Substitutions in a minibinder against elongation factor Tu

The target is elongation factor Tu from Streptosporangiaceae: MAANVKVRALITLLPPEEGGLPRPLPSRTRSLVVRGRHREGHEMHSRPFSAAISTDDEQPLSPGDRDHVVTIVLHDAEALHYLRPGEDFQLWCGHEVGSGVVSRRVLV

The starting binder is: SSEVEEFMRELEELIKSASPEEAEDFREMLEFVRDNAELFENSKDPEAVAMLRFQVEEYKKYVREYKERRRRERQ

The predicted pose of the binder on its target:
């Protein structure tokens, strides 16, 4: 079974002068890696996930965006442990270019 | 590196034969690899290199699965 993890999130992208993306990404993009964190006991674990990210408003993902509503699809069931409602995560494209927070209304 | 350049050439070939929707995905991957190739070669930040390597390997996995699906569909 292909386990698709689907979450809704708000993402914020750094402006280019702070190391963000040099130009917008399309409204549906595979160029951003989601790096999530997961607490297990007293240890914090971090790992990357490949993702397909789509903007809910079908506008491009632009440097400097703040709280842009997106849907994130991940094909790794382990993502459920790292992308829980209310948790924040990093976005990477060669380097960290932004961050996000998982909506409390998690889609599956 | 020559591995990255080889993958870029592979993507260029796939774009020629793919459906419009699939070609769009491969073009985005090609742009990603092209834009980050210098960082991959010149970065002294091991975390950045690891994240780039991760993404390139995920793209390669996607391409392998695509090729296997297309081969099965052509019988």
């Amino acid at each position: 079974m292909a386990a698709n993890v689907k979450v809704r999130a708000l993402i914020t992208l750094l402006p280019p002068e702070e190391g963000g993306l040099p130009r917008p990404l399309p409204s549906r993009t595979r160029s951003l890696v989601v790096r999530g964190r997961h607490r297990e006991g007293h240890e914090m674990h971090s790992r990357p996930f490949s993702a397909a990210i789509s903007t809910d408003d079908e506008q491009p993902l632009s440097p400097g965006d703040r709280d842009h509503v997106v849907t994130i699809v991940l094909h790794d069931a382990e993502a459920l442990h790292y992308l829980r409602p209310g948790e924040d995560f990093q976005l990477w494209c060669g380097h960290e270019v932004g961050s996000g927070v998982v909506s409390r209304r998690v889609l599956v | 590196s020559s591995e990255v350049e080889e993958f870029m050439r592979e993507l260029e070939e796939l774009i020629k034969s793919a459906s419009p929707e699939e070609a769009e995905d491969f073009r985005e991957m090609l742009e990603f690899v092209r834009d980050n190739a210098e960082l991959f070669e010149n970065s002294k930040d091991p975390e950045a290199v690891a994240m780039l390597r991760f993404q390139v390997e995920e793209y390669k996995k996607y391409v392998r699965e695509y090729k296997e699906r297309r081969r099965r569909e052509r019988q």

All structures and binding outcomes here are computed, and none is measured.

What happens when the binder takes F32->Y, A48->D and Q55->I? Result: this mutant is predicted to impair binding greatly, with no reliable pose. Originally, F32 rests against target C93, and Q55 hydrogen-bonds to the target's R30 backbone. Isoleucine's side chain cannot make that bond, though any of the substitutions could be responsible.

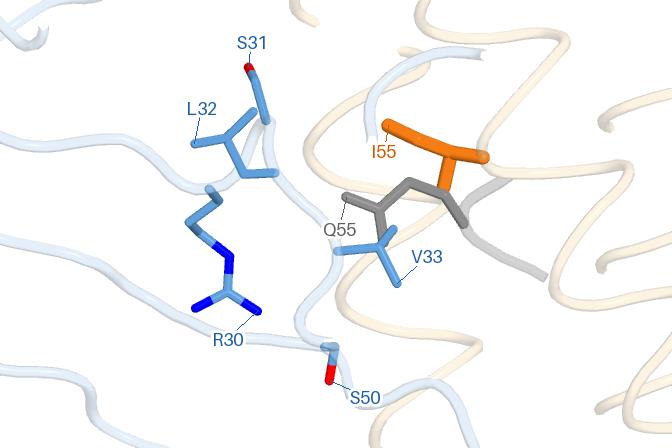
Q55->I near target R30, S31 and V33, with the old side chain gray, the new orange and target residues blue. In every panel, a dashed line is a polar contact in that particular model; the text counts only contacts that most of the models share.

How does the starting binder fare with E31->Q, N36->F and E58->M? Result: the set is expected to hurt. F36 gains packing against target C93 and G94, and M58 keeps the contact with target S50. Neutral Q31, however, gives up the salt bridge to target R23, which may outweigh the gain here.

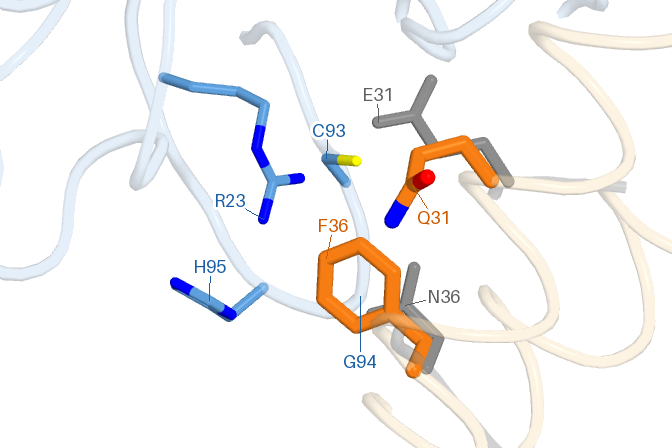
N36->F and E31->Q beside target R23, C93 and G94.

What about E28->W, D35->E and L39->N? Result: they are predicted to impair binding severely. Tryptophan trades E28's hydrogen bonds with target T29, S31 and the R30 backbone for packing on target R23 and L25. Binder position 35 loses its salt bridge to target R23, and position 39 its contact with target G94.

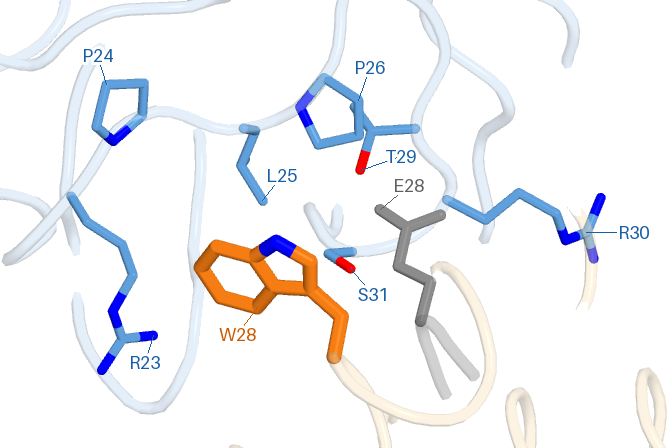
E28->W with target R23, L25, T29 and S31.

Do A48->L, Q55->R and Y59->F help or hurt? Result: they are expected to hurt badly, leaving the binder's placement uncertain. Phenylalanine lacks the hydroxyl that links Y59 to the target's R30 backbone, and a long, positive side chain at 55 may fit poorly near that arginine.

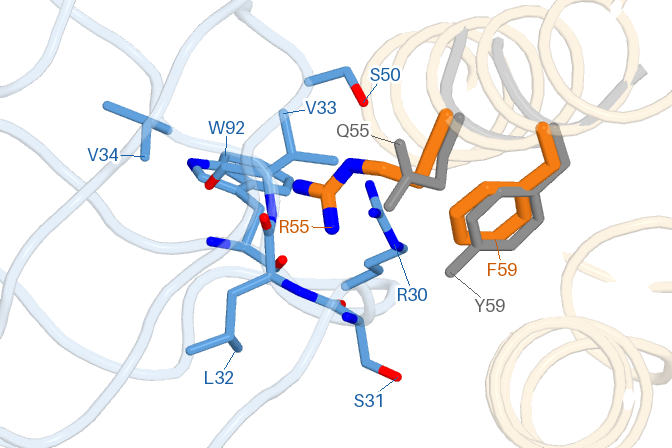
Q55->R and Y59->F laid onto the earlier pose, near target R30, S31 and V33.

What follows from E47->R, M51->I and Y59->I? Result: this mutant is predicted to impair binding sharply and has no dependable pose. Binder E47 normally pairs with target R35, while M51 lies among target V33, R35, P48 and W92. Charge reversal and a shorter, branched side chain plausibly disturb this patch.

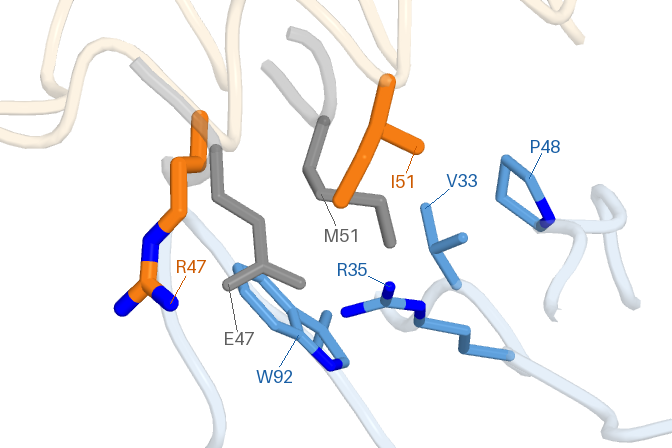
M51->I and E47->R with target V33, R35, P48 and W92.

And if the substitutions are E31->F, N36->Y and A48->Q? Result: they are predicted to improve binding, and this mutant becomes the running best. Where alanine only grazed target W92 and G94, the longer Q48 hydrogen-bonds to the G94 backbone. F31 and Y36 make no steady contact in this model, so that bond is a plausible cause, although no mutant isolates it.

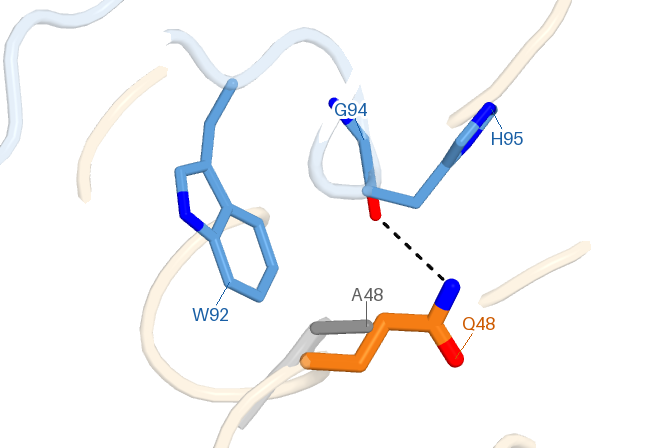
A48->Q beside target W92, G94 and H95.

On this new background, what do E28->R, D35->N and E47->L do? Result: they are expected to hurt. Position 28 loses its hydrogen bonds to target T29 and S31. L47 lies against target R35 and W92 but cannot form a salt bridge. New hydrogen bonds from binder Y36 to the target's C93 backbone and H95 apparently do not compensate.

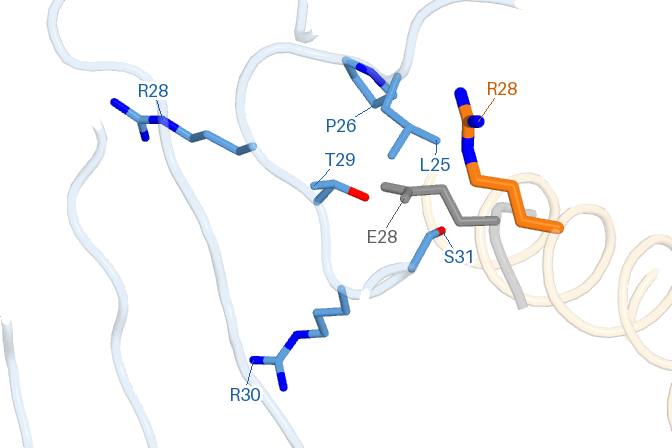
E28->R near target P26, T29 and S31.

What comes of the binder substitutions V4->L, V33->A and F40->I? Result: together they are predicted to impair binding. None of these positions steadily touches the target before or after, so their own contacts offer no explanation. Elsewhere, binder D25 loses its salt bridge to target R28, perhaps through shifted helix packing.

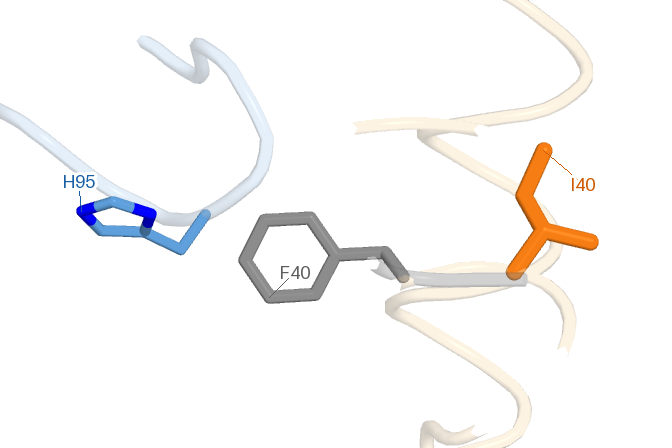
F40->I with target H95.

How do D25->Y, Q55->Y and Y62->H compare with the running best? Result: they are expected to hurt greatly, and no trustworthy pose emerges. Tyrosine removes the charge that pairs D25 with target R28 and R30, and a ring at 55 may crowd target S31 and V33.

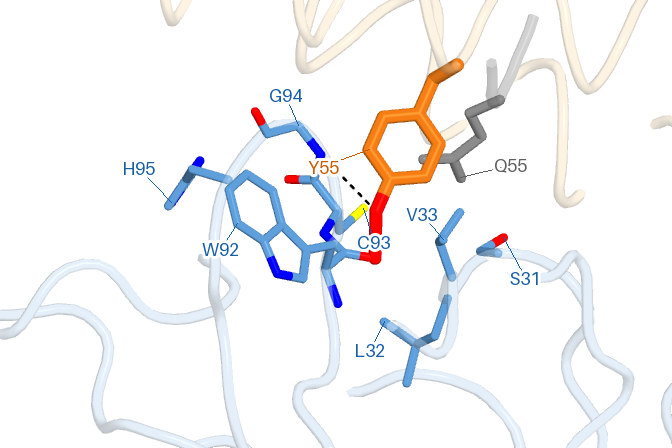
Q55->Y among target S31, V33 and W92.

Where do E28->L, Y36->F and Q48->H lead? Result: the combination is predicted to impair binding heavily. H48 keeps the bond to the target's G94 backbone, and F36 meets target C93 and G94. L28 lies against target R23 and L25 without the hydrogen bonds to target T29 and S31, suggesting that packing is a poor replacement for them.

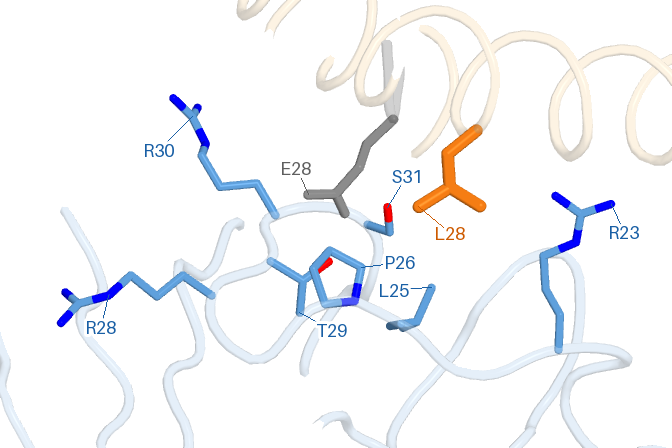
E28->L with target R23, L25, T29 and S31.

What is the effect of F32->M, F54->K and Y59->F? Result: this mutant is expected to hurt severely, with no settled pose. Binder F54 ordinarily covers target V33, P48 and F49, a nonpolar surface probably ill suited to lysine. The F32 ring and Y59 hydroxyl disappear too.

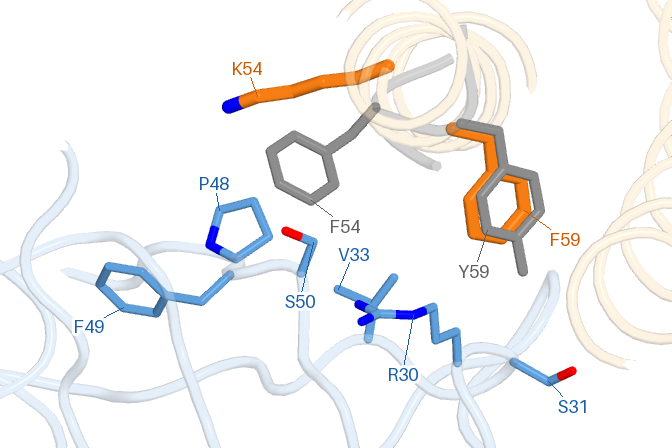
F54->K and Y59->F laid onto the earlier pose, near target R30, V33, P48 and F49.

How about D25->N, Q48->R and F54->W? Result: these are predicted to impair binding greatly. Without a reliable pose the cause is uncertain, but asparagine cannot keep D25's salt bridges, and the larger side chains may fit poorly beside target G94 and P48.

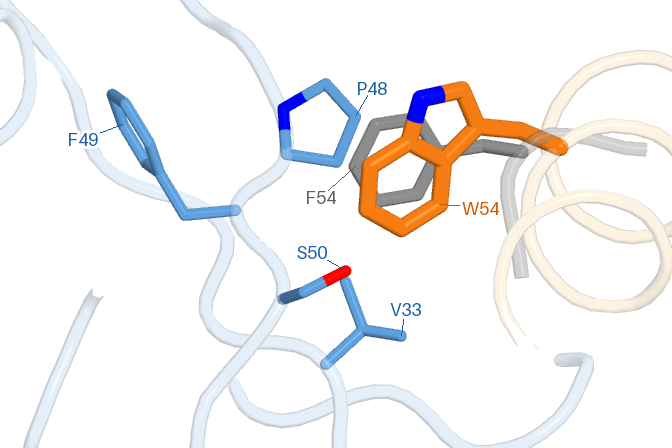
F54->W with target V33, P48, F49 and S50.

What if the binder carries F40->K, L52->Y and F54->V? Result: they are expected to hurt badly, and the binder cannot be placed with confidence. Valine may be too small to cover F54's patch, while tyrosine may be too bulky where L52 meets target G94.

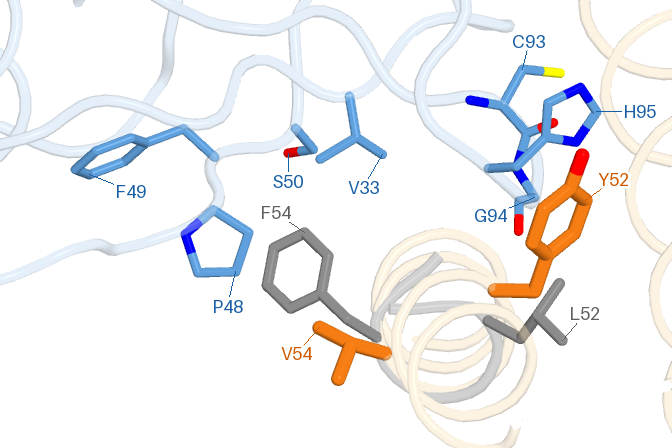
F54->V and L52->Y laid onto the earlier pose, near target V33, F49 and G94.

What do E28->S, Q55->L and Y62->D bring? Result: predicted binding is about unchanged, and the running best stays. Serine's hydroxyl keeps the hydrogen bonds to target T29 and S31, suggesting that bonding matters more than charge at 28. L55 still touches target V33 but loses its bond to the S31 backbone, while D62 replaces packing on target R30 with a salt bridge.

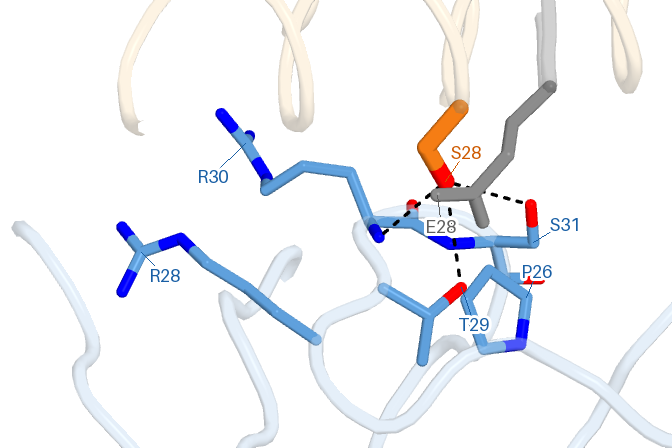
E28->S beside target T29, R30 and S31.

How does the binder respond to E28->V, F40->L and L52->D? Result: the set is predicted to impair binding sharply. The binder docks differently, with V28 now against target V33, P48 and F49, and D52 away from target G94. Losing hydrogen bonds at 28 and putting a charge at 52 may both disfavor the earlier arrangement.

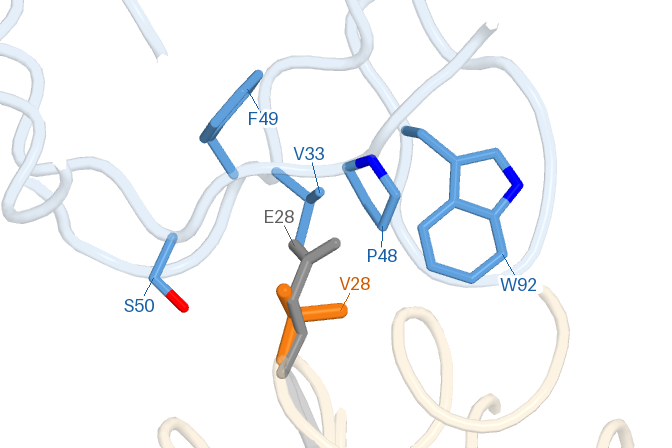
E28->V near target V33, P48 and F49, with the old binder laid onto the new pose.

What happens with Y36->N, Q48->E and E73->R? Result: this mutant is expected to hurt. Position 73 makes no steady contact, and N36 only brushes target G94. E48 loses the hydrogen bond to that glycine's backbone, possibly because glutamate lacks glutamine's donor group.

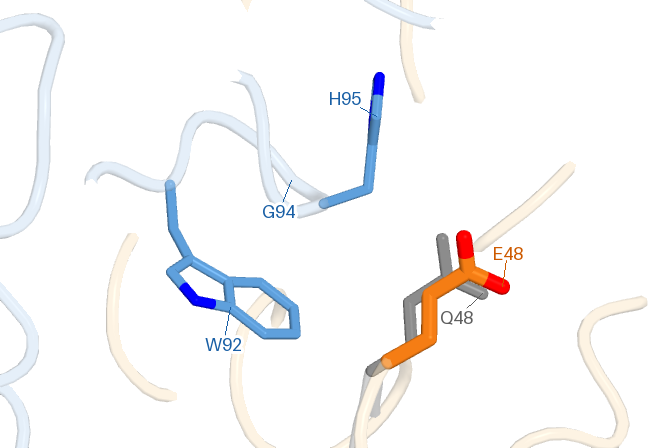
Q48->E beside target W92, G94 and H95.

Which way do D25->Q, Q55->W and Y62->E move things? Result: they are predicted to impair binding severely, leaving no dependable pose. D25's charge is gone, and tryptophan may overfill the space beside target V33.

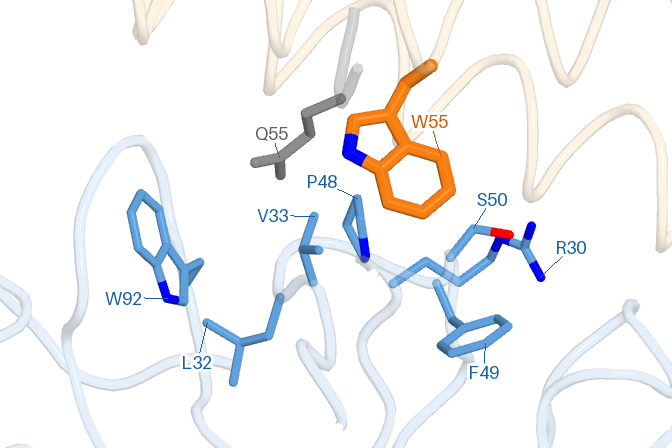
Q55->W among target R30, V33 and W92.

What of D25->Q, F54->W and E58->F? Result: they are expected to hurt greatly, and the pose is unresolved. Phenylalanine cannot reproduce E58's hydrogen bond to target S50, and large rings at 54 and 58, a helical turn apart, may crowd each other. Losing D25's charge could also contribute.

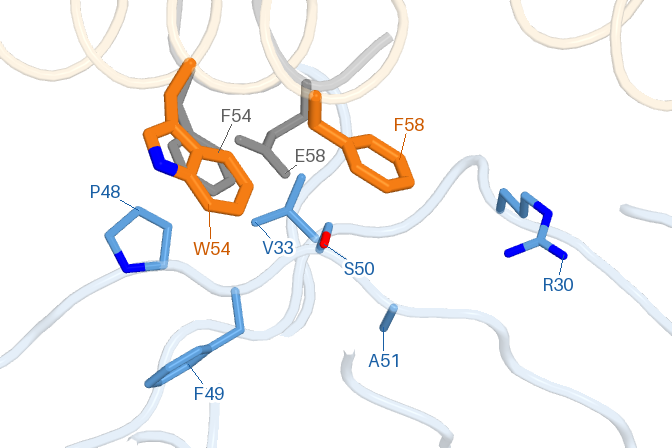
F54->W and E58->F with target V33, P48, F49 and S50.

How do V4->L, L52->I and Q55->A fare? Result: they are predicted to improve binding, and this mutant becomes the running best. L4 has no steady contact, I52 stays against target G94, and A55 only grazes target V33, giving up the bond to the S31 backbone. Binder E28 gains packing on target L25 and S31, and F31 on target P22, although D25's bridge to target R28 and Y59's bond to the R30 backbone are lost. A small residue at 55 may let the helices settle better, but its role is not isolated.

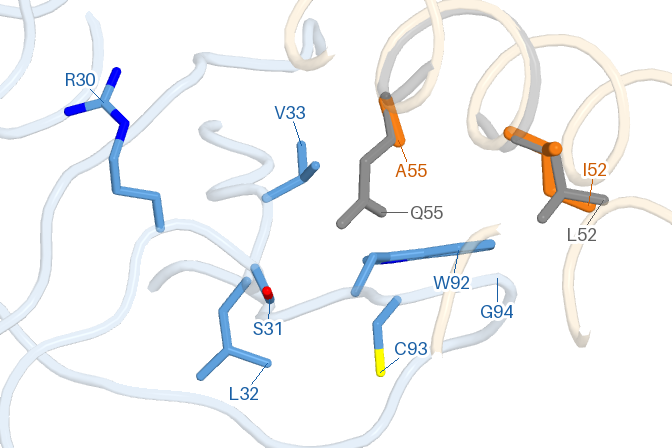
Q55->A and L52->I near target S31, V33 and G94.

This mutant is the overall best. Together, its substitutions V4->L, E31->F, N36->Y, A48->Q, L52->I and Q55->A are predicted to improve binding greatly over the start, with a confidently modelled interface.

Its sequence is: SSELEEFMRELEELIKSASPEEAEDFREMLFFVRDYAELFENSKDPEQVAMIRFAVEEYKKYVREYKERRRRERQ

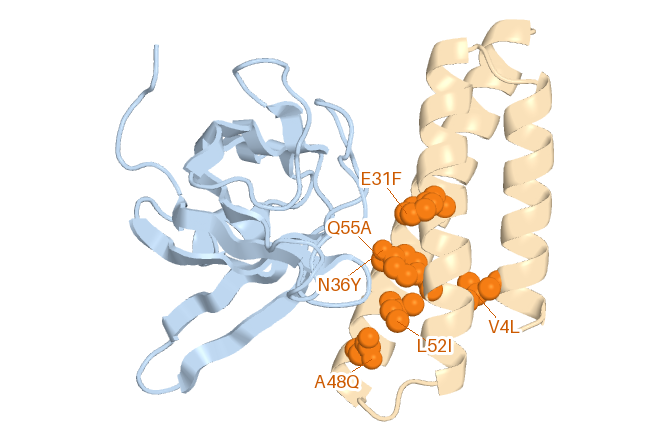
The final complex, target pale blue and binder pale orange, with side chains that differ from the start as orange spheres.

What, then, does this target want? On the binder's second helix, the predictions favor a hydrogen-bonding side chain at 28, glutamate or possibly serine, facing target T29 and S31. Nearby, the best design uses aromatic and nonpolar packing: F31 on target P22 and R23, F32 on target L21, L25, S31 and C93, and Y36 and L39 around target G94.

On the third helix, they favor an acid at 47 for target R35, glutamine at 48 for the target's G94 backbone, and an aliphatic residue at 52. Binder M51 and F54 cover the patch around target V33 and P48. Alanine suits 55, where leucine also appears tolerable. Binder E58, Y59 and Y62 complete the interface against target S50, S31 and R30, respectively.

The predictions argue against hydrophobic residues or arginine at 28, losing the acid at 47, acids at 48, replacing F54, and aromatics, arginine or isoleucine at 55. Every mutant that removes D25's charge also fares poorly, although the best design shows no steady salt bridge there. Because the substitutions come in groups, each of these preferences remains an inference.